An elongated, largely helical protein poses a chemical problem for any binder: nonpolar side chains must be covered over a long surface without stranding the polar groups among them. The target here was an ESAT-6-like protein from Actinomycetota, possibly a single domain of it, and the starting design was an 88-residue minibinder.

Target: MTHFTVDSEQVLAANSTIQATINRLQTEVDNLHTNLQGLQNSWQGVAATSFQELVGRWRITATTVQQQLGEVSIALAHAAKQYAEIEQANVRLFL

Starting design: SNNSASDELKKSMKKMVKSFKDLAKPEVDLVKLLTKNPEIDKILDAKEKEFEKEMERLFDEGAPPEKFMEAHSKFAKEAVKIAKENVQ

Here is the predicted structure of the unmutated complex.
Amino acid sequence: MTHFTVDSEQVLAANSTIQATINRLQTEVDNLHTNLQGLQNSWQGVAATSFQELVGRWRITATTVQQQLGEVSIALAHAAKQYAEIEQANVRLFL
Amino acid sequence: SNNSASDELKKSMKKMVKSFKDLAKPEVDLVKLLTKNPEIDKILDAKEKEFEKEMERLFDEGAPPEKFMEAHSKFAKEAVKIAKENVQ
Repeated sequence: MTHFTVDSEQVLAANSTIQATINRLQTEVDNLHTNLQGLQNSWQGVAATSFQELVGRWRITATTVQQQLGEVSIALAHAAKQYAEIEQANVRLFL
Repeated sequence: SNNSASDELKKSMKKMVKSFKDLAKPEVDLVKLLTKNPEIDKILDAKEKEFEKEMERLFDEGAPPEKFMEAHSKFAKEAVKIAKENVQ
């Protein structure tokens, strides 16, 4: 009866949760950068170029995580839709 | 009739897990650069291995994406704490 009235709500909830996760990752990456930059600023002898190069690669990797979270959201929505279609076909088989 | 969408979700989750593991490496390297201490390097390497094991455990358990983020947040907080305690 109600087996698929919730799947659009489930997709919206999952998408909202993944979006919150992406936003949290961005905030945490910014906070981590600020904290580590502050420590680097107070340290003599650390090559500024090496630190900034690592930060650059790190931020690119963080962007990749955000992209993969987005791909998971798309795949989850696709899987939820396919389950709904399979359930409708099964209901029709039981007259 | 098939599980292609379920297989795509599993593949997408694997890529996400790999990306979280890849994210931890430069975080460790940044702290190592700041602390410049072989004993701290050992601690950071152990923490990275623990994080990687947690990622695999969460994947095997079918955990939702927010659990992987929570594990990374814990790891990142530990890394920052180590940096703060060991950079003069």

All structures and binding effects described here were computed, and none was measured in a laboratory.

The binder's first helix ran along the target from Gln82 past Val72 and Trp58 to Phe51, while its third helix followed the stretch from Thr17 to Leu39. Each variant was built on, and compared with, the best design at that point, called the current lead.

## Variant 1

Together, M16L, P65V, M69L and V80L were predicted to make the binder far more potent than the starting design. Binder Leu16 added target Gln68 to its contacts with Leu69 and Val72, and binder Ser12 and Lys15 also engaged Gln68. Binder Val65 reached beyond Ile18 to the target's Thr21 and Leu69. Binder Leu69 kept Thr21, Arg24 and Leu25 but left Glu28, while Leu80 touched target Leu32 as well as Asn35. Branched aliphatic side chains plausibly fitted these surfaces more closely, although no swap was isolated. All four were carried forward.

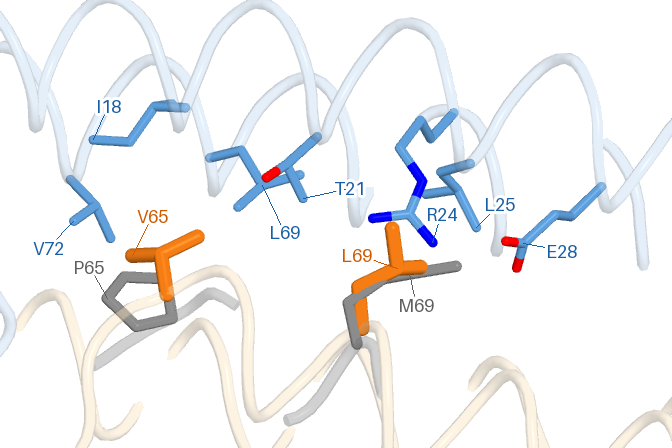
M69L and P65V near target Ile18, Thr21 and Leu25, with old side chains gray, new ones orange and target residues blue. The close-ups each come from a single predicted structure, whose polar contacts are dashed; the text follows the consensus of the predictions, so the two can differ.

## Variant 2

K15N with L16M was computed to be strongly unfavorable for binding. In the current lead's first helix, both residues lay against target Gln68, and Leu16 also covered Leu69 and Val72. A shorter amide and a more flexible methionine may have loosened this patch, but the variant could not be placed reliably on the target.

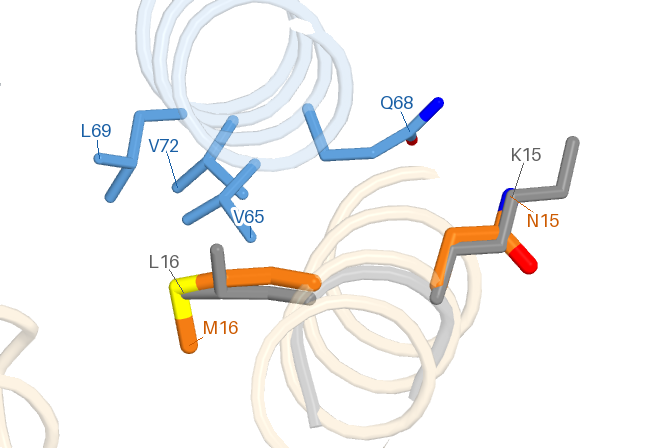
L16M and K15N beside target Gln68, Leu69 and Val72.

## Variant 3

Predicted affinity after N2L and Q88F was greatly reduced. Near the binder's N-terminus, Leu2 met target Tyr83 and Ile86, where asparagine had made no lasting contact. At the other end, Phe88 exchanged target Trp43 for Leu39 and Ser42. Leaving the tryptophan may have been costly, and the added terminal hydrophobicity brought no net benefit.

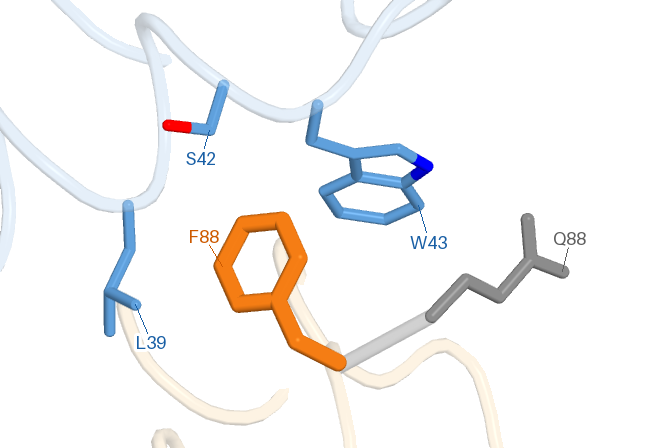
Q88F with target Leu39, Ser42 and Trp43.

## Variant 4

What S6D, V65P, L69M and L80V produced in the model was much weaker binding. Binder Asp6 gained a hydrogen bond to target Tyr83, while the other swaps restored the original third helix. Pro65 retreated to Ile18 alone, Met69 traded Arg24 for Glu28, and Val80 still touched Leu32 and Asn35. The loss suggested that the third-helix swaps had mattered, though Asp6 confounded the comparison.

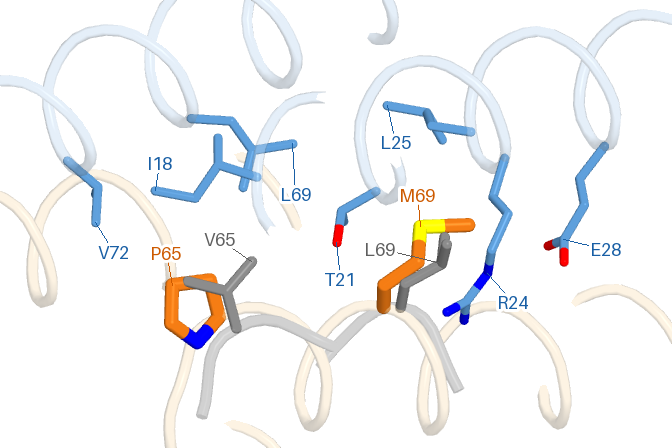
L69M and V65P near target Ile18, Thr21, Leu25 and Glu28.

## Variant 5

When binding was modelled for S1N, K15E, F20Y and K84T, the result was a large loss against the current lead. Binder Ser1 had lacked stable contacts, whereas Lys15, Phe20 and Lys84 had rested on target Gln68, Val65 and Leu39, respectively. Placing a hydroxyl near valine or shortening either lysine could have hurt, but no dependable complex emerged to distinguish these explanations.

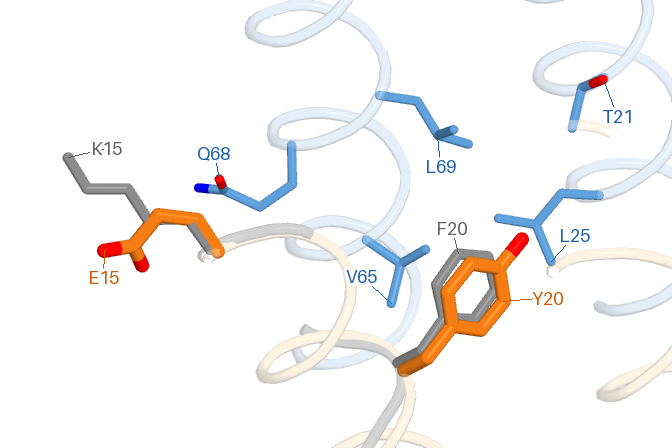
F20Y and K15E near target Val65, Gln68 and Leu69.

## Variant 6

A5H with S12Y was expected to render the binder less potent than the current lead. Binder His5 kept target Ala79 and Gln82 and hydrogen-bonded to the latter. Tyr12 lay across Glu71, Val72 and Ala75, giving up the serine's hydrogen bonds to Gln68 and the Val72 backbone, and binder Lys15 lost Gln68. The rings may have been too bulky for these closely apposed helices.

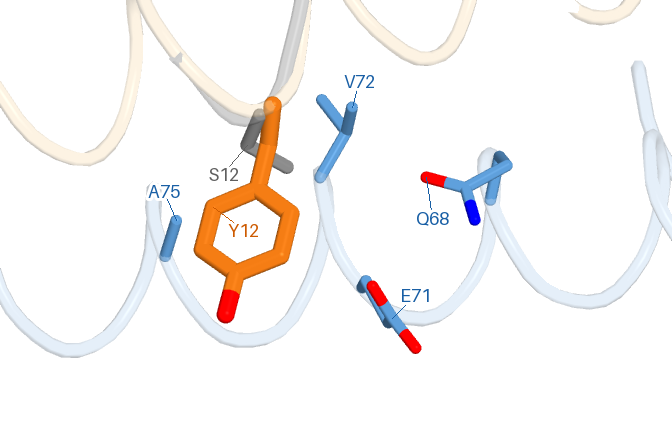
S12Y among target Gln68, Glu71, Val72 and Ala75.

## Variant 7

The combination of M13E, L16F, L34V and L80R was computed to be highly unfavorable, and it yielded no trustworthy binding geometry. Binder Met13 and Leu16 had covered target Val72, Leu34 had lain among Leu36, Leu39, Gln40 and Phe51, and Leu80 had met Leu32. Introducing charges against nonpolar surface was a plausible cause, as was resizing the leucines at 16 and 34.

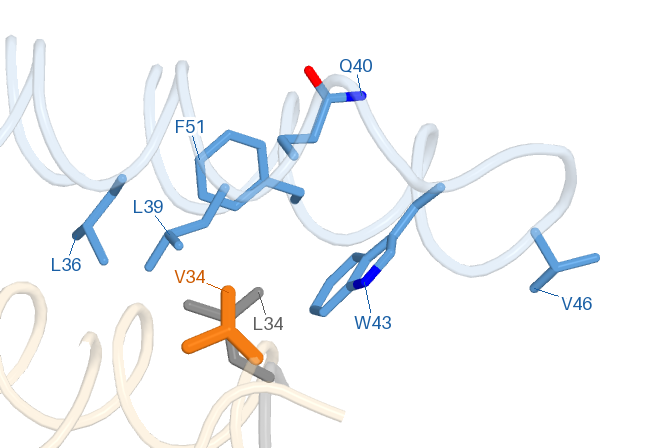
L34V near target Leu36, Leu39, Gln40 and Phe51.

## Variant 8

After A5V and S6D, modelled affinity fell sharply. Binder Val5 touched target Ala79 and Gln82, as alanine had, and Asp6 again hydrogen-bonded to Tyr83, while binder Val65 lost target Thr21. These modest changes did not explain so large a loss, although β-branched valine and aspartate are both poorer helix formers than alanine.

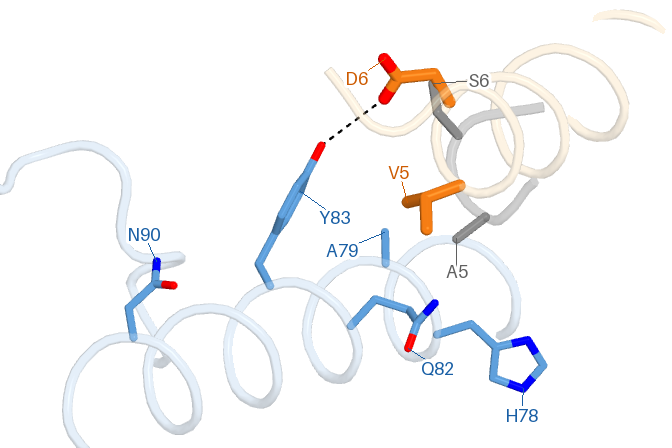
A5V and S6D facing target Ala79, Gln82 and Tyr83.

## Variant 9

A5L and P26Q produced far weaker predicted binding. Binder Gln26 stayed on target Trp58 and added a hydrogen bond to Thr61, but Leu5 lost the alanine's hold on Ala79 and Gln82. The binder shifted on the target, and its Ser12 lost its hydrogen bonds. Either extra bulk at position 5 or removal of the proline could have disturbed the alignment.

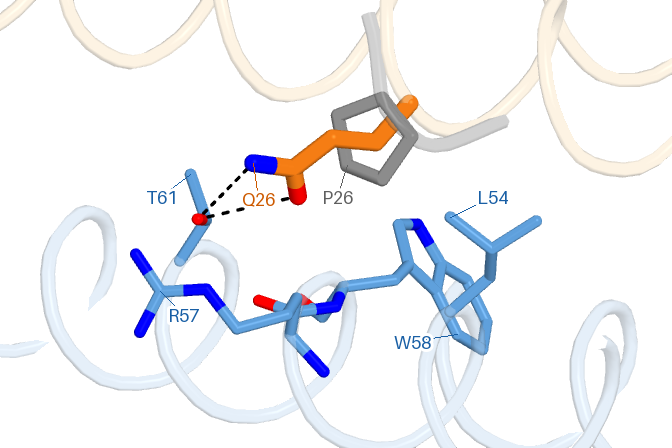
P26Q beside target Trp58 and Thr61.

## Variant 10

For E8L with S12P, the calculation gave a gain in binding over the current lead. Binder Leu8 packed against target Ala79, replacing the glutamate's hydrogen bond to His78. Pro12 gave up the serine's hydrogen bonds and sat on Val72 and Ala75. Binder Ser19 gained Thr64, and Ala5 lost Gln82. Compact nonpolar contact apparently suited this alanine-rich stretch, despite proline's usual cost within a helix. Both swaps were carried forward, with their separate contributions unresolved.

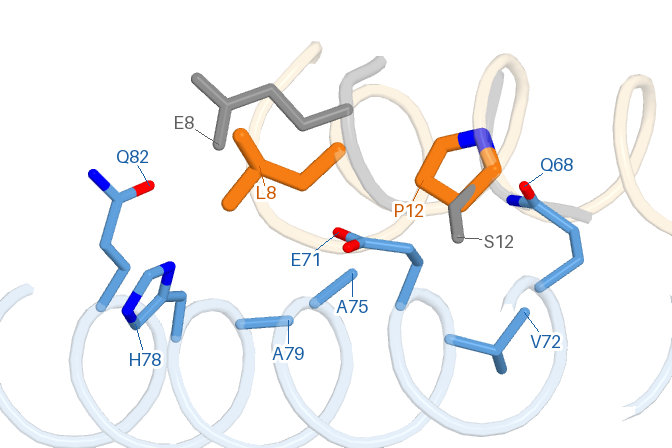
S12P and E8L along target Val72, Ala75, His78 and Ala79.

## Variant 11

M13L, K15R, L34I and K36G were predicted to leave the binder about as potent as the current lead. Binder Leu13 kept target Val72, Arg15 only grazed Gln68 as lysine had, and Ile34 exchanged Gln40 for Trp43. Gly36 gave up a marginal contact with the target's Gly45–Val46 loop. Binder Val65 and Val87 lost target Leu69 and Trp43, respectively. Largely conservative chemistry probably preserved the fit, and the swaps were not retained.

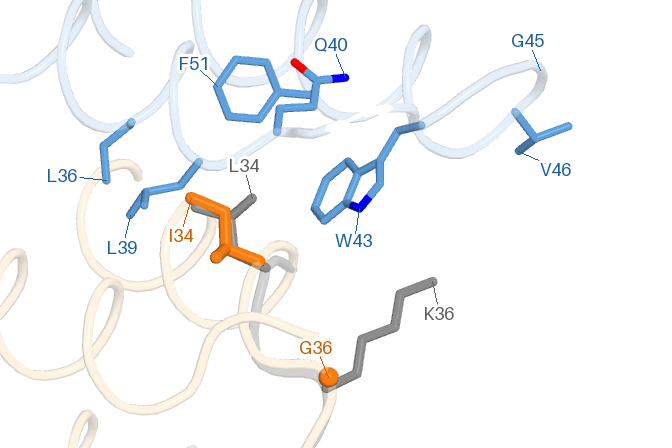
L34I and K36G near target Leu39, Trp43, Gly45 and Val46.

## Variant 12

E27I with L33V was strongly unfavorable in the model. Binder Ile27 still touched target Leu32 and Trp58 but could not accept the hydrogen bond that the tryptophan had given glutamate. Val33 kept Leu54 while losing Val46, Ser50 and Phe51, and binder Ser19 left Thr64. The missing hydrogen bond was a plausible cause, though both swaps also put β-branched residues into the helix.

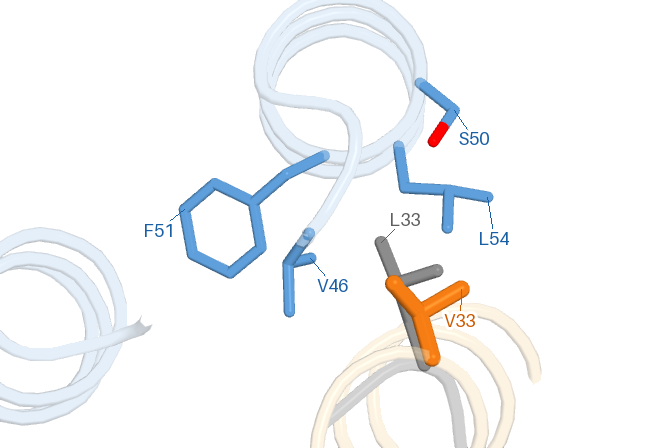
L33V near target Val46, Ser50, Phe51 and Leu54.

## Variant 13

Computed affinity after A5Y, L33R, L69K and V87T dropped steeply, and no convincing complex formed. Binder Ala5 had only brushed target Ala79, Leu33 had covered Phe51 and Leu54, Leu69 had lain on Thr21, Arg24 and Leu25, and Val87 had touched Trp43. Lysine beside target Arg24 might have been repelled, but the other swaps added bulk or polarity that could equally have contributed.

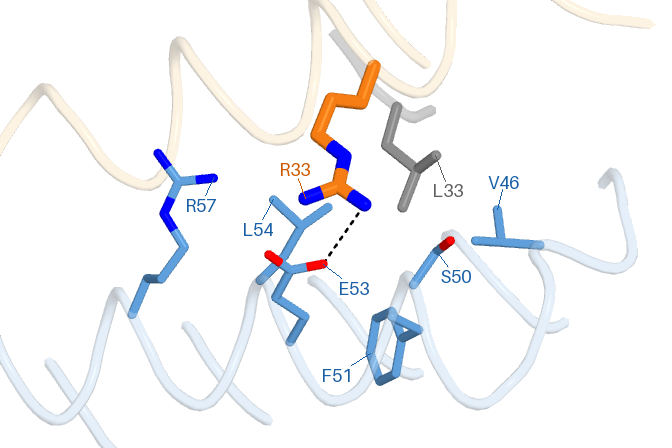
L33R near target Phe51, Glu53, Leu54 and Arg57.

## Variant 14

What L34I and A76S produced was essentially unaltered predicted binding. Binder Ile34 kept target Leu36 and gained Trp43 while losing Leu39, Gln40 and Phe51. In the third helix, Ser76 skimmed target Leu32 as alanine had. The aliphatic residue at 34 seemed able to settle in more than one way. Neither swap was kept.

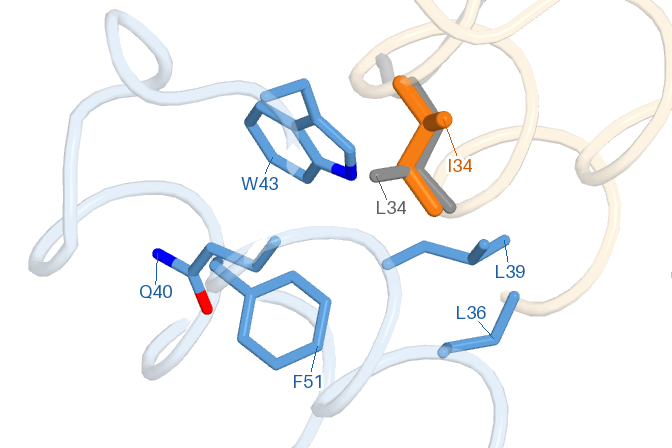
L34I among target Leu36, Leu39, Trp43 and Phe51.

## Variant 15

Modelled binding for L33D with L34I was roughly at parity with the current lead, which was retained. Binder Ile34 reproduced the leucine's contacts, whereas Asp33 kept only target Leu54. This tolerance suggested that position 33 lay at the rim of the interface, where a carboxylate could stay hydrated. It also pointed toward E27I as the likelier liability in variant 12.

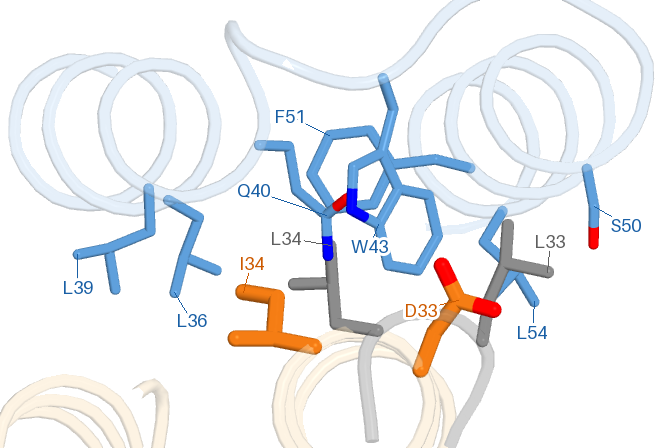
L34I and L33D near target Leu36, Phe51 and Leu54.

## Variant 16

D22E with L33D was expected to leave potency about equal to that of the current lead. Binder Glu22, like the aspartate before it, scarcely reached target Thr61, and Asp33 again touched only Leu54. The leucine's wider packing thus appeared dispensable, at least when aspartate replaced it. These swaps were not adopted.

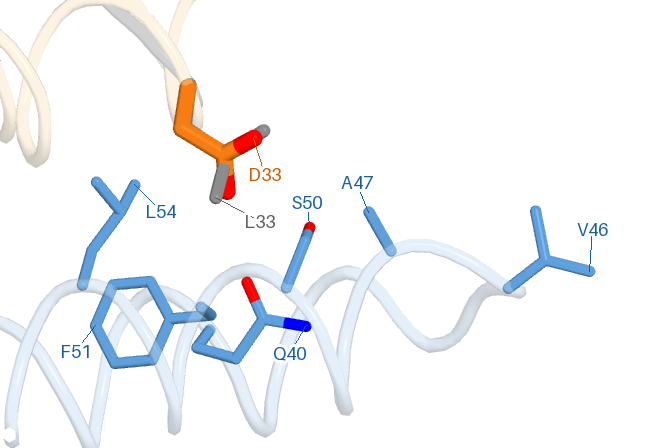
L33D near target Val46, Ser50, Phe51 and Leu54.

## What the predictions favored

The best design overall was variant 10, which carried E8L, S12P, M16L, P65V, M69L and V80L. It was predicted, with a confidently modelled interface, to bind far better than the starting design.

Final design: SNNSASDLLKKPMKKLVKSFKDLAKPEVDLVKLLTKNPEIDKILDAKEKEFEKEMERLFDEGAPVEKFLEAHSKFAKEALKIAKENVQ

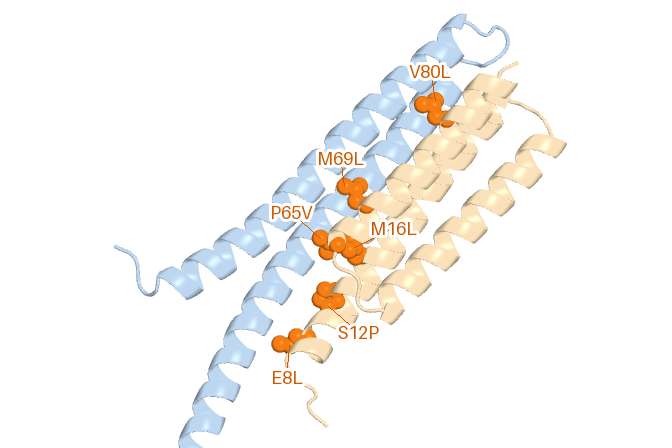
The final complex, with the target pale blue, the binder pale orange and side chains differing from the start as orange spheres.

The predictions favored compact nonpolar side chains along both contacting helices. Binder Leu8, Pro12 and Leu16 covered the target from Ala79 to Gln68, while binder Val65, Leu69 and Leu80 followed it from Ile18 to Asn35. Binder Leu9, Leu23 and Leu30 added hydrophobic contacts but were never varied. Positions 13 and 34 accepted similar aliphatic residues, and position 33 tolerated aspartate. Polar support came from binder Glu27 hydrogen-bonding to target Trp58, Ser73 to Glu28, and a salt bridge between binder Asp29 and target Arg57.

The predictions disfavored variants that enlarged binder Ala5, placed an aromatic ring at 12 or 16, put charge at 13, 69 or 80, removed the Glu27 carboxylate, or made the termini more hydrophobic, although each such swap came with others. New hydrogen bonds to target Thr61, Gln82 or Tyr83 never sufficed, and close, modestly sized nonpolar packing was the better guide.